User: What surface does this nanobody cover on its target, an acyl carrier protein from an unclassified Corynebacterium?

Target: MASLQEQLAKLQSTQDSDARTAQPTTAQKIRTIIARVLGEEPESIATSTLLQDLGASSLDIIEIAVRLEIEFPQQLRSDKVRATMSIADLAVLIDATQG

Starting nanobody: QVQLQESGGGLVQAGGSLRLSCAAAGRSISDFIMGWFRQAPGKEREFVGTMGSKSGRTYYADSVKGRFIISRDNAKNTVYLQMNSLKPEDTAVYYCAAEDPYGSAPGAEAYWGQGTQVTVSS

A model of the two together, with the target as the first chain:
Amino acid sequence: MASLQEQLAKLQSTQDSDARTAQPTTAQKIRTIIARVLGEEPESIATSTLLQDLGASSLDIIEIAVRLEIEFPQQLRSDKVRATMSIADLAVLIDATQG
Amino acid sequence: QVQLQESGGGLVQAGGSLRLSCAAAGRSISDFIMGWFRQAPGKEREFVGTMGSKSGRTYYADSVKGRFIISRDNAKNTVYLQMNSLKPEDTAVYYCAAEDPYGSAPGAEAYWGQGTQVTVSS
């Protein structure tokens, strides 16, 4: 649930990352991995776009899933990644684990 | 931070065409991934397509691929959805969205328009 209070808390939490702006968010890390696998620019991939709508093959999905498990150990198992998920779905799943 | 206003919706016969516009104010559309979504009565919001912020790379839902075309005019700060070969199944409220690809949280930096109704009669 993306309430106004939740949105404001996210803005406040970026205050620390703005000090150096070197720490990507969960969603930004996921975007970079997907872009690398697909050979696309990160800024061409919206967080709401499903992996299947990006033209990801079944082999692309497997590679994305393995790379995500490596990046987020113990927060995401590769067998939980589905072609019907978006970056937003994956970020929610990852952030809810190890919570 | 960016305000979006859709226009161009209406009633059209099946097989016809319609062009939607999404005018942006406050910031340049070139800063955002621009997207189109739609919602039919009683259904969840459905992805239609997106255009990347710098590259202009487009992605489309399978249901509209080959029939719908996203384009933009940076001078008018406007993104378009050209809808061709319309079907009754395309009937929905269409929404324009802007996403900052460097935003701090999923969906937290997405900006939405109010929507424009498209009705395709058989």

Model: It covers a largely acidic patch running from target Glu40 to Leu54, with Gln28 and Arg31 alongside. All structures and binding outcomes here come from computation, not measurement. Numbering is sequential along each chain rather than by an antibody scheme. Each variant is compared with the reference, the best design so far.

User: What does p.Gly52Lys + p.Tyr102Asn do? In CDR2, Gly52 grazes target Glu43 and Ser44; in CDR3, Tyr102 hydrogen-bonds through its backbone to target Gln28.

Model: Predicted affinity decreases sharply, and no reliable pose emerges. Lysine may not fit where glycine sits, but the two effects cannot be separated.

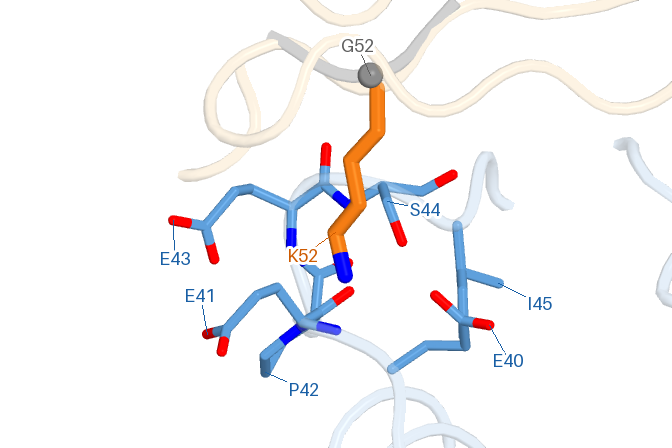
p.Gly52Lys overlaid on the reference pose near target Glu43 and Ser44, with the old side chain gray, the new orange and target residues blue. Dashes in these pictures mark polar contacts in a single prediction; the discussion ignores those that don't recur across predictions.

User: And p.Tyr59Phe? This CDR2 tyrosine lies against target Glu40, Ser44 and Leu54, hydrogen-bonding to Glu40.

Model: The variant is expected to be a stronger binder and becomes the reference. Phenylalanine gives up the hydrogen bond but keeps all three neighbours, suggesting that the ring matters more than the hydroxyl, which is costly to strip of water.

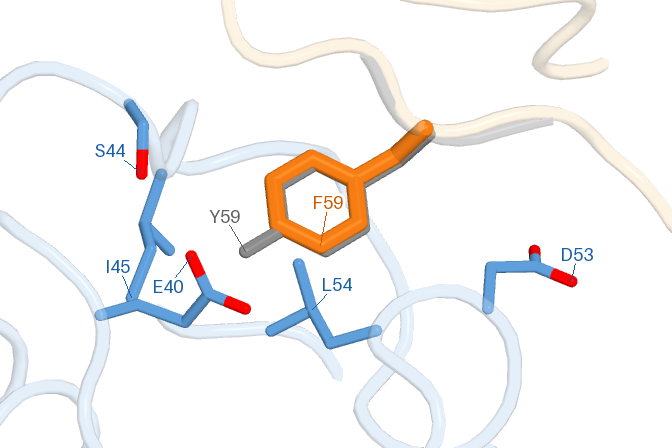
p.Tyr59Phe beside target Glu40, Ser44 and Leu54.

User: What about p.Glu109Tyr, at a CDR3 residue with no lasting target contact?

Model: Predicted affinity increases, so this edit is carried forward. Tyr109 rests on target Ser48, while binder Pro106 leaves target Ala27. Added packing and one less negative charge near an acidic protein may both help.

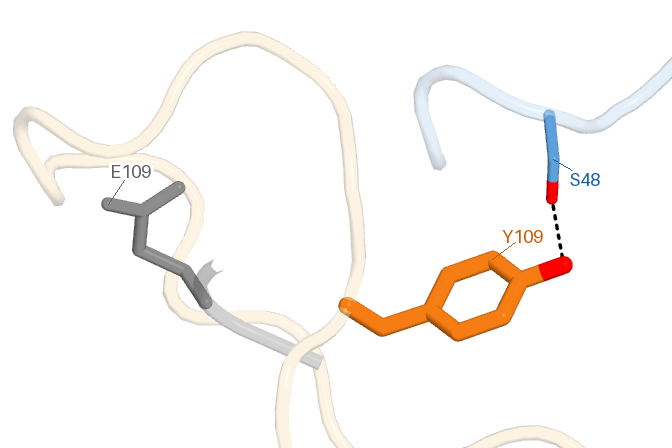
p.Glu109Tyr near target Ser48, with the old binder overlaid on the new pose.

User: CDR2's Ser55 only brushes target Ser44. How does p.Ser55Lys fare?

Model: Predicted affinity is essentially unchanged, and the reference stands. Lysine forms a salt bridge with target Glu41, perhaps too exposed to water to add much.

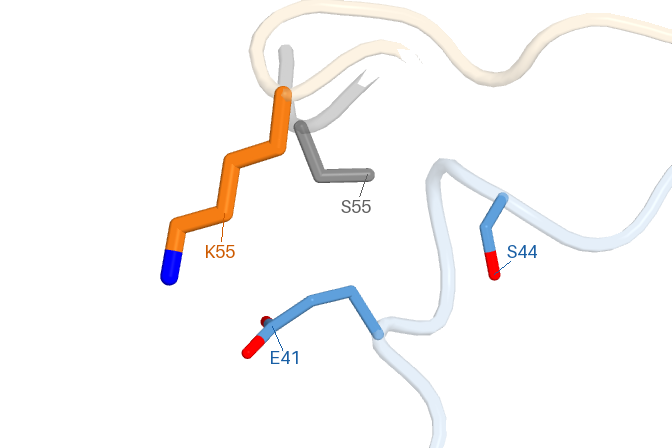
p.Ser55Lys near target Glu41 and Ser44.

User: What happens with p.Ile33Pro? This CDR1 isoleucine sits against target Glu43, Ile45 and Ala46.

Model: A much weaker binder is expected, with no dependable placement on the target. Proline probably sacrifices packing and constrains the backbone.

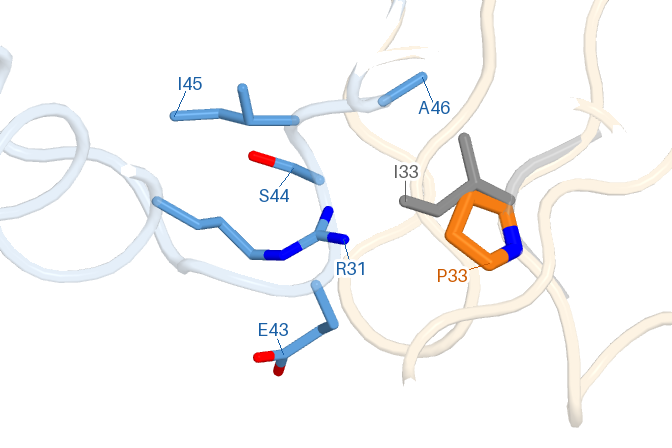
p.Ile33Pro overlaid on the reference pose near target Glu43, Ile45 and Ala46.

User: And p.Ile33Val, against those same residues?

Model: Predicted affinity decreases. Valine touches target Ser44 and Ala46 but misses Glu43 and Ile45, and binder Glu99 loses its salt bridge to target Arg31. Being one carbon shorter, it seems to underfill the site.

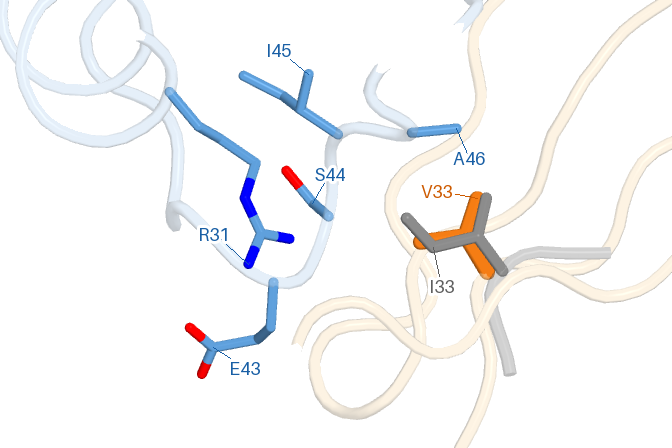
p.Ile33Val among target Arg31 and Glu43 through Ala46.

User: How about p.Ile33Asp in that spot?

Model: There is a large decrease in predicted affinity, and the pose is uncertain. Aspartate likely replaces nonpolar packing with an unwelcome negative charge beside target Glu43.

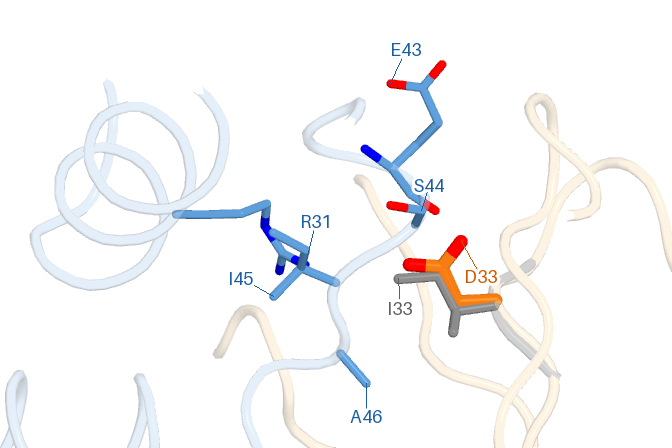
p.Ile33Asp overlaid on the reference pose near target Glu43, Ile45 and Ala46.

User: Back at Ser55, lightly touching target Ser44, what does p.Ser55Arg do?

Model: Binding is expected to stay about the same. Arginine finds no stable partner, which fits a peripheral position where positive charge adds little.

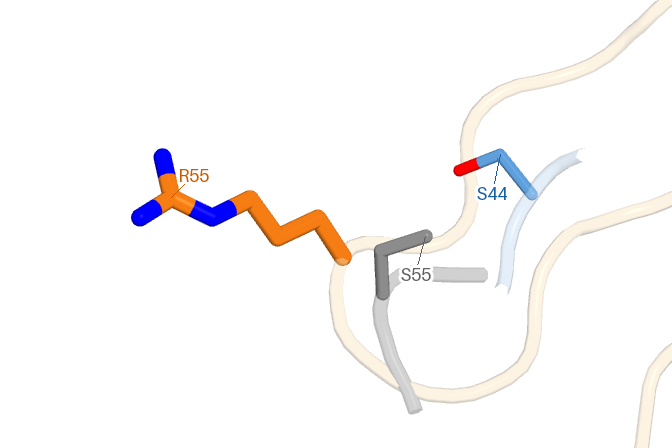
p.Ser55Arg near target Ser44.

User: What of p.Ser53Arg + p.Tyr102Asp? CDR2's Ser53 shares a backbone-to-backbone hydrogen bond with target Glu43, and in the current reference Tyr102 also hydrogen-bonds to Glu43.

Model: This variant is expected to be a far weaker binder. Arg53 leans on Glu43 and Asp102 forms a salt bridge with target Arg31, but both hydrogen bonds disappear. The new pairing apparently cannot compensate, though neither edit can be blamed alone.

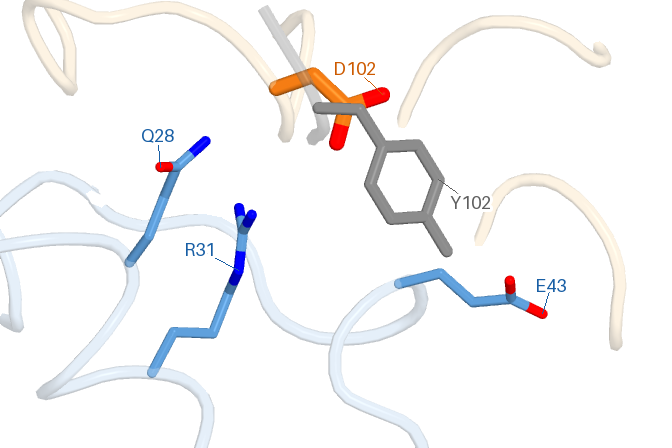
p.Tyr102Asp near target Gln28, Arg31 and Glu43.

User: And p.Phe59Glu, where the ring covers target Glu40, Ser44 and Leu54?

Model: Predicted affinity decreases steeply, without a trustworthy pose. Glutamate removes the ring and would probably be repelled by target Glu40 and Asp53.

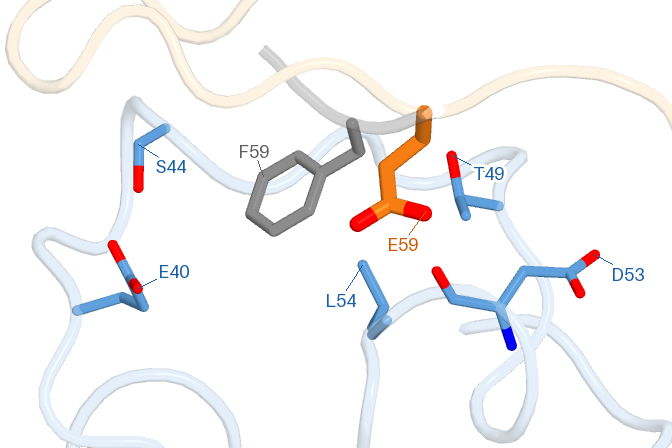
p.Phe59Glu near target Glu40, Ser44, Asp53 and Leu54.

User: What does p.Ser53Tyr do, at the serine whose backbone pairs with target Glu43?

Model: It is expected to be a much weaker binder. Tyrosine contacts Glu43, but the backbone bond is gone, as is binder Pro101's contact with Glu43. A bulky side chain here, like the earlier arginine, may hold the backbones apart.

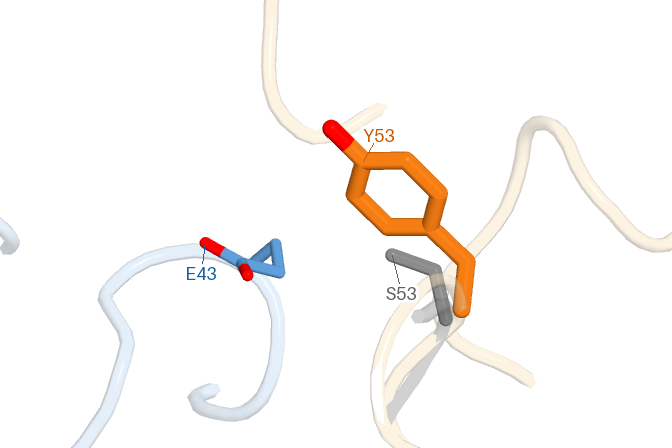
p.Ser53Tyr beside target Glu43.

User: How does p.Thr50Asp + p.Pro101Ser fare? CDR2's Thr50 skims target Ser44, Ala46 and Thr49, while CDR3's Pro101 rests on target Glu43.

Model: Predicted affinity decreases greatly, and the models settle on no convincing complex. Burying aspartate or losing proline's nonpolar surface could each be responsible.

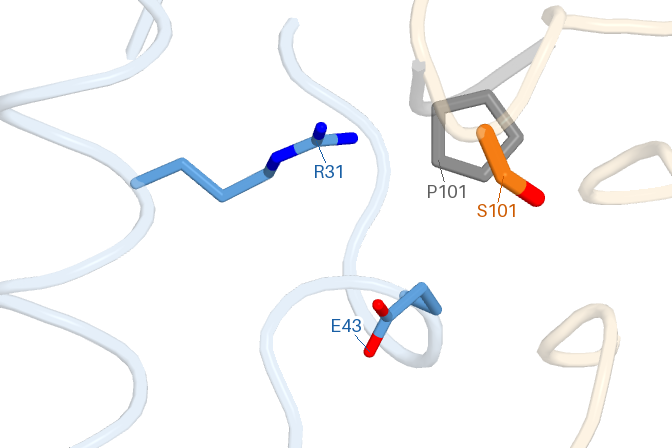
p.Pro101Ser near target Arg31 and Glu43.

User: And p.Ser104Thr + p.Tyr109Ile? CDR3's Ser104 hydrogen-bonds to target Asp16, and Tyr109 lies on target Ser48.

Model: A weaker binder is expected. Thr104 merely grazes target Ala19 and Thr25, Ile109 has no persistent contact, and binder Gly107 loses its backbone hydrogen bond to target Thr47. Either edit might loosen the loop's hold.

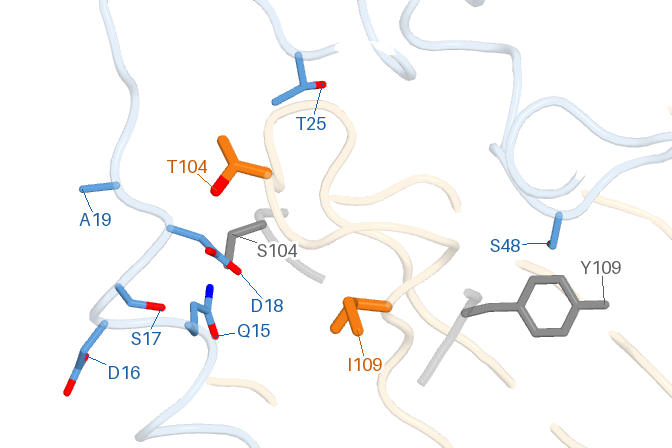
p.Ser104Thr + p.Tyr109Ile near target Asp16, Ala19, Thr25 and Ser48.

User: What about p.Pro101Lys, replacing the proline against target Glu43?

Model: Predicted affinity decreases. Lysine still touches Glu43, and the backbones of binder Lys101 and Tyr102 hydrogen-bond to target Arg31 and Gln28, respectively. However, binder Ser53 loses its backbone bond and Phe59 leaves target Ser44, suggesting that CDR3's gains come at CDR2's expense.

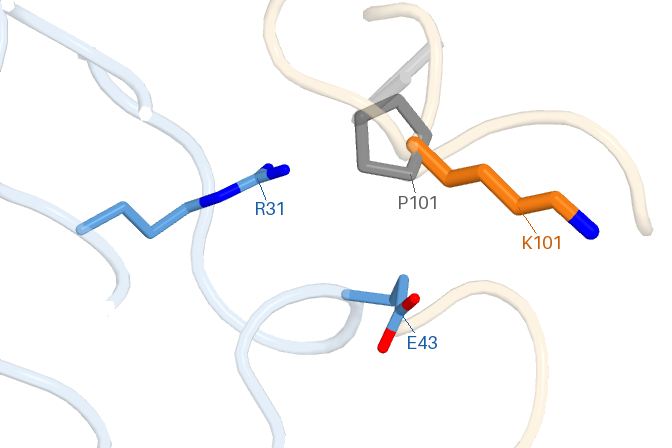
p.Pro101Lys beside target Arg31 and Glu43.

User: And p.Ile33Glu, at the contact with target Glu43, Ile45 and Ala46?

Model: Expected binding is far weaker, with no credible pose. Although longer than aspartate, glutamate presumably brings the same mismatch of charge to a site suited to hydrocarbon.

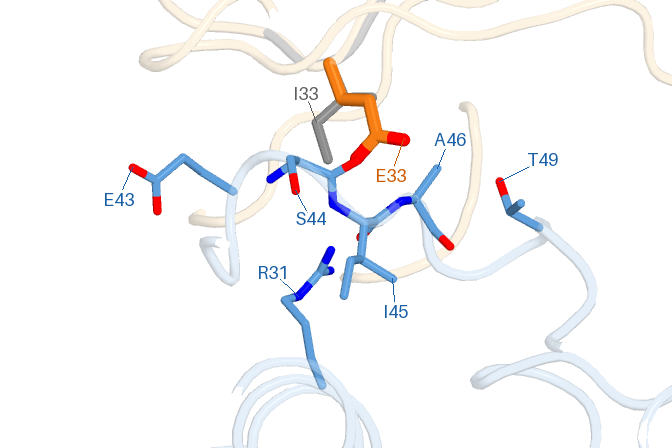
p.Ile33Glu overlaid on the reference pose near target Glu43, Ile45 and Ala46.

User: What does p.Phe59Thr do at the patch formed by target Glu40, Ser44 and Leu54?

Model: Predicted affinity decreases by a wide margin, and the binder cannot be placed reliably. Threonine is uncharged, so losing the broad ring seems damaging in itself.

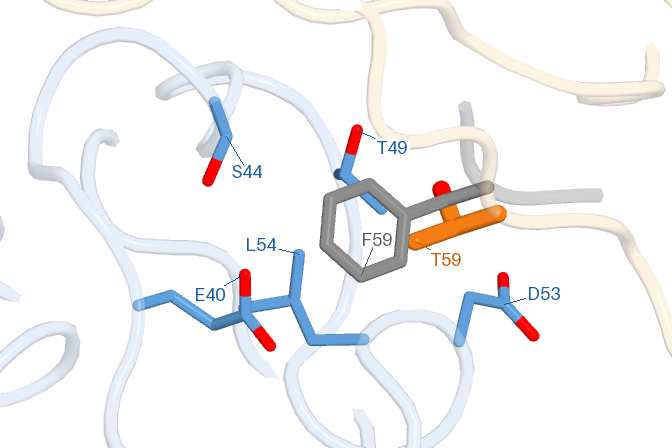
p.Phe59Thr near target Glu40, Ser44 and Leu54.

User: CDR2's Lys54 lies along target Glu43. How does p.Lys54Phe fare?

Model: The variant is expected to be a considerably weaker binder, and its position is unresolved. A flexible, positive side chain may suit this acidic surface better than a rigid ring.

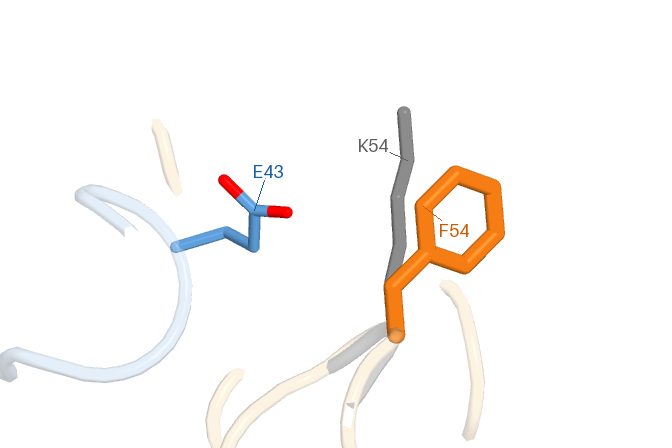
p.Lys54Phe overlaid on the reference pose near target Glu43.

User: And p.Phe59Tyr + p.Pro101Val? Phe59 covers target Glu40, Ser44 and Leu54; Pro101 touches target Glu43.

Model: Predicted affinity decreases sharply. Valine contacts target Arg31 and Glu43, but Tyr59 loses Glu40, and binder Asp62 comes near the like-charged target Asp53. Restoring the hydroxyl reverses an earlier gain and probably contributes; valine's share is unknown.

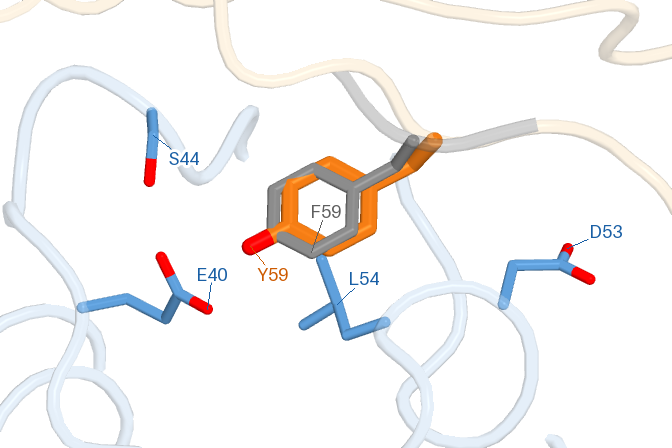
p.Phe59Tyr near target Glu40, Ser44, Asp53 and Leu54.

User: What about p.Pro101Ile + p.Ala105Gly? Pro101 rests on target Glu43, and CDR3's Ala105 just reaches target Asp16.

Model: A stronger binder is expected, and this becomes the reference. Ile101 lies against target Arg31 and Glu43, Gly105 has no regular contact, and binder Ile33 adds target Ser44. Isoleucine may fit the hydrocarbon stretches of those charged side chains, or glycine may relax the loop. Valine reached the same residues in a variant that fared poorly, so these contacts alone do not explain the gain.

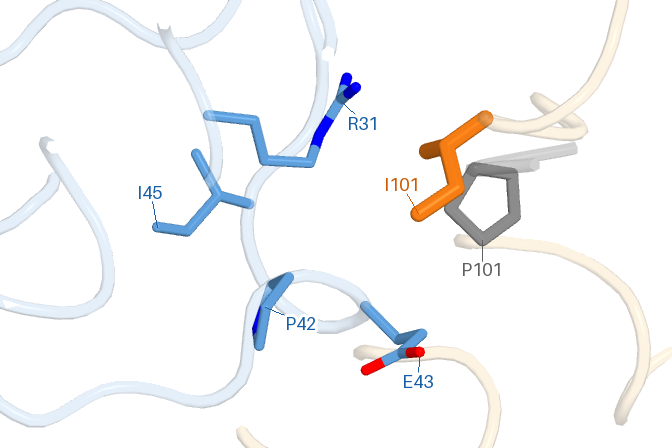
p.Pro101Ile near target Arg31, Pro42, Glu43 and Ile45.

User: Which design is best overall?

Model: The one carrying p.Tyr59Phe + p.Pro101Ile + p.Ala105Gly + p.Glu109Tyr. Its modelled interface is confident, and it is expected to be a much stronger binder than the start.

Final nanobody: QVQLQESGGGLVQAGGSLRLSCAAAGRSISDFIMGWFRQAPGKEREFVGTMGSKSGRTFYADSVKGRFIISRDNAKNTVYLQMNSLKPEDTAVYYCAAEDIYGSGPGAYAYWGQGTQVTVSS

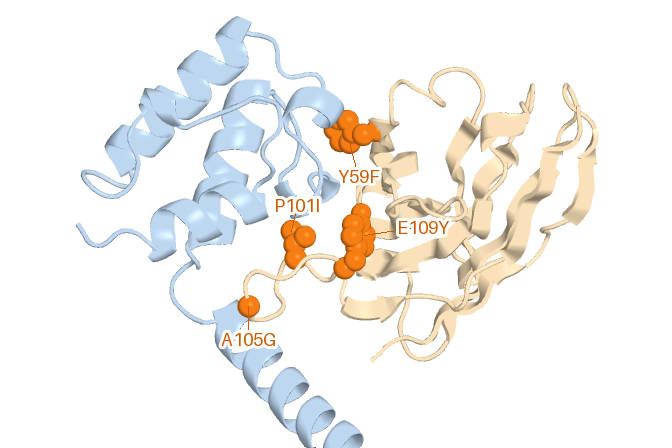
The final complex, with the target pale blue, the binder pale orange and changed side chains as orange spheres.

User: What does this target want from a binder?

Model: The predictions favor close nonpolar packing surrounded by well-placed polar bonds. On the binder, that means isoleucine at 33 against target Glu43 through Ala46, phenylalanine at 59 over target Glu40, Ser44 and Leu54, and a small Ser53 whose backbone can pair with target Glu43. Lysine is preferred to phenylalanine at 54. Tyrosine suits 109, where it finally rests on target Ala46, and Ile101 is supported only together with Gly105.

Binder Arg57 and Glu99 form salt bridges with target Glu40 and Arg31, respectively, and framework Phe47 lies on target Thr49 and Asp53, though none of the three is varied. Binder Tyr102 hydrogen-bonds to target Glu43 but is never changed alone.

Positive charge at binder position 55 brings no predicted benefit. The predictions favor avoiding acidic or smaller side chains at 33 and 59, bulk at 53 and lysine at 101.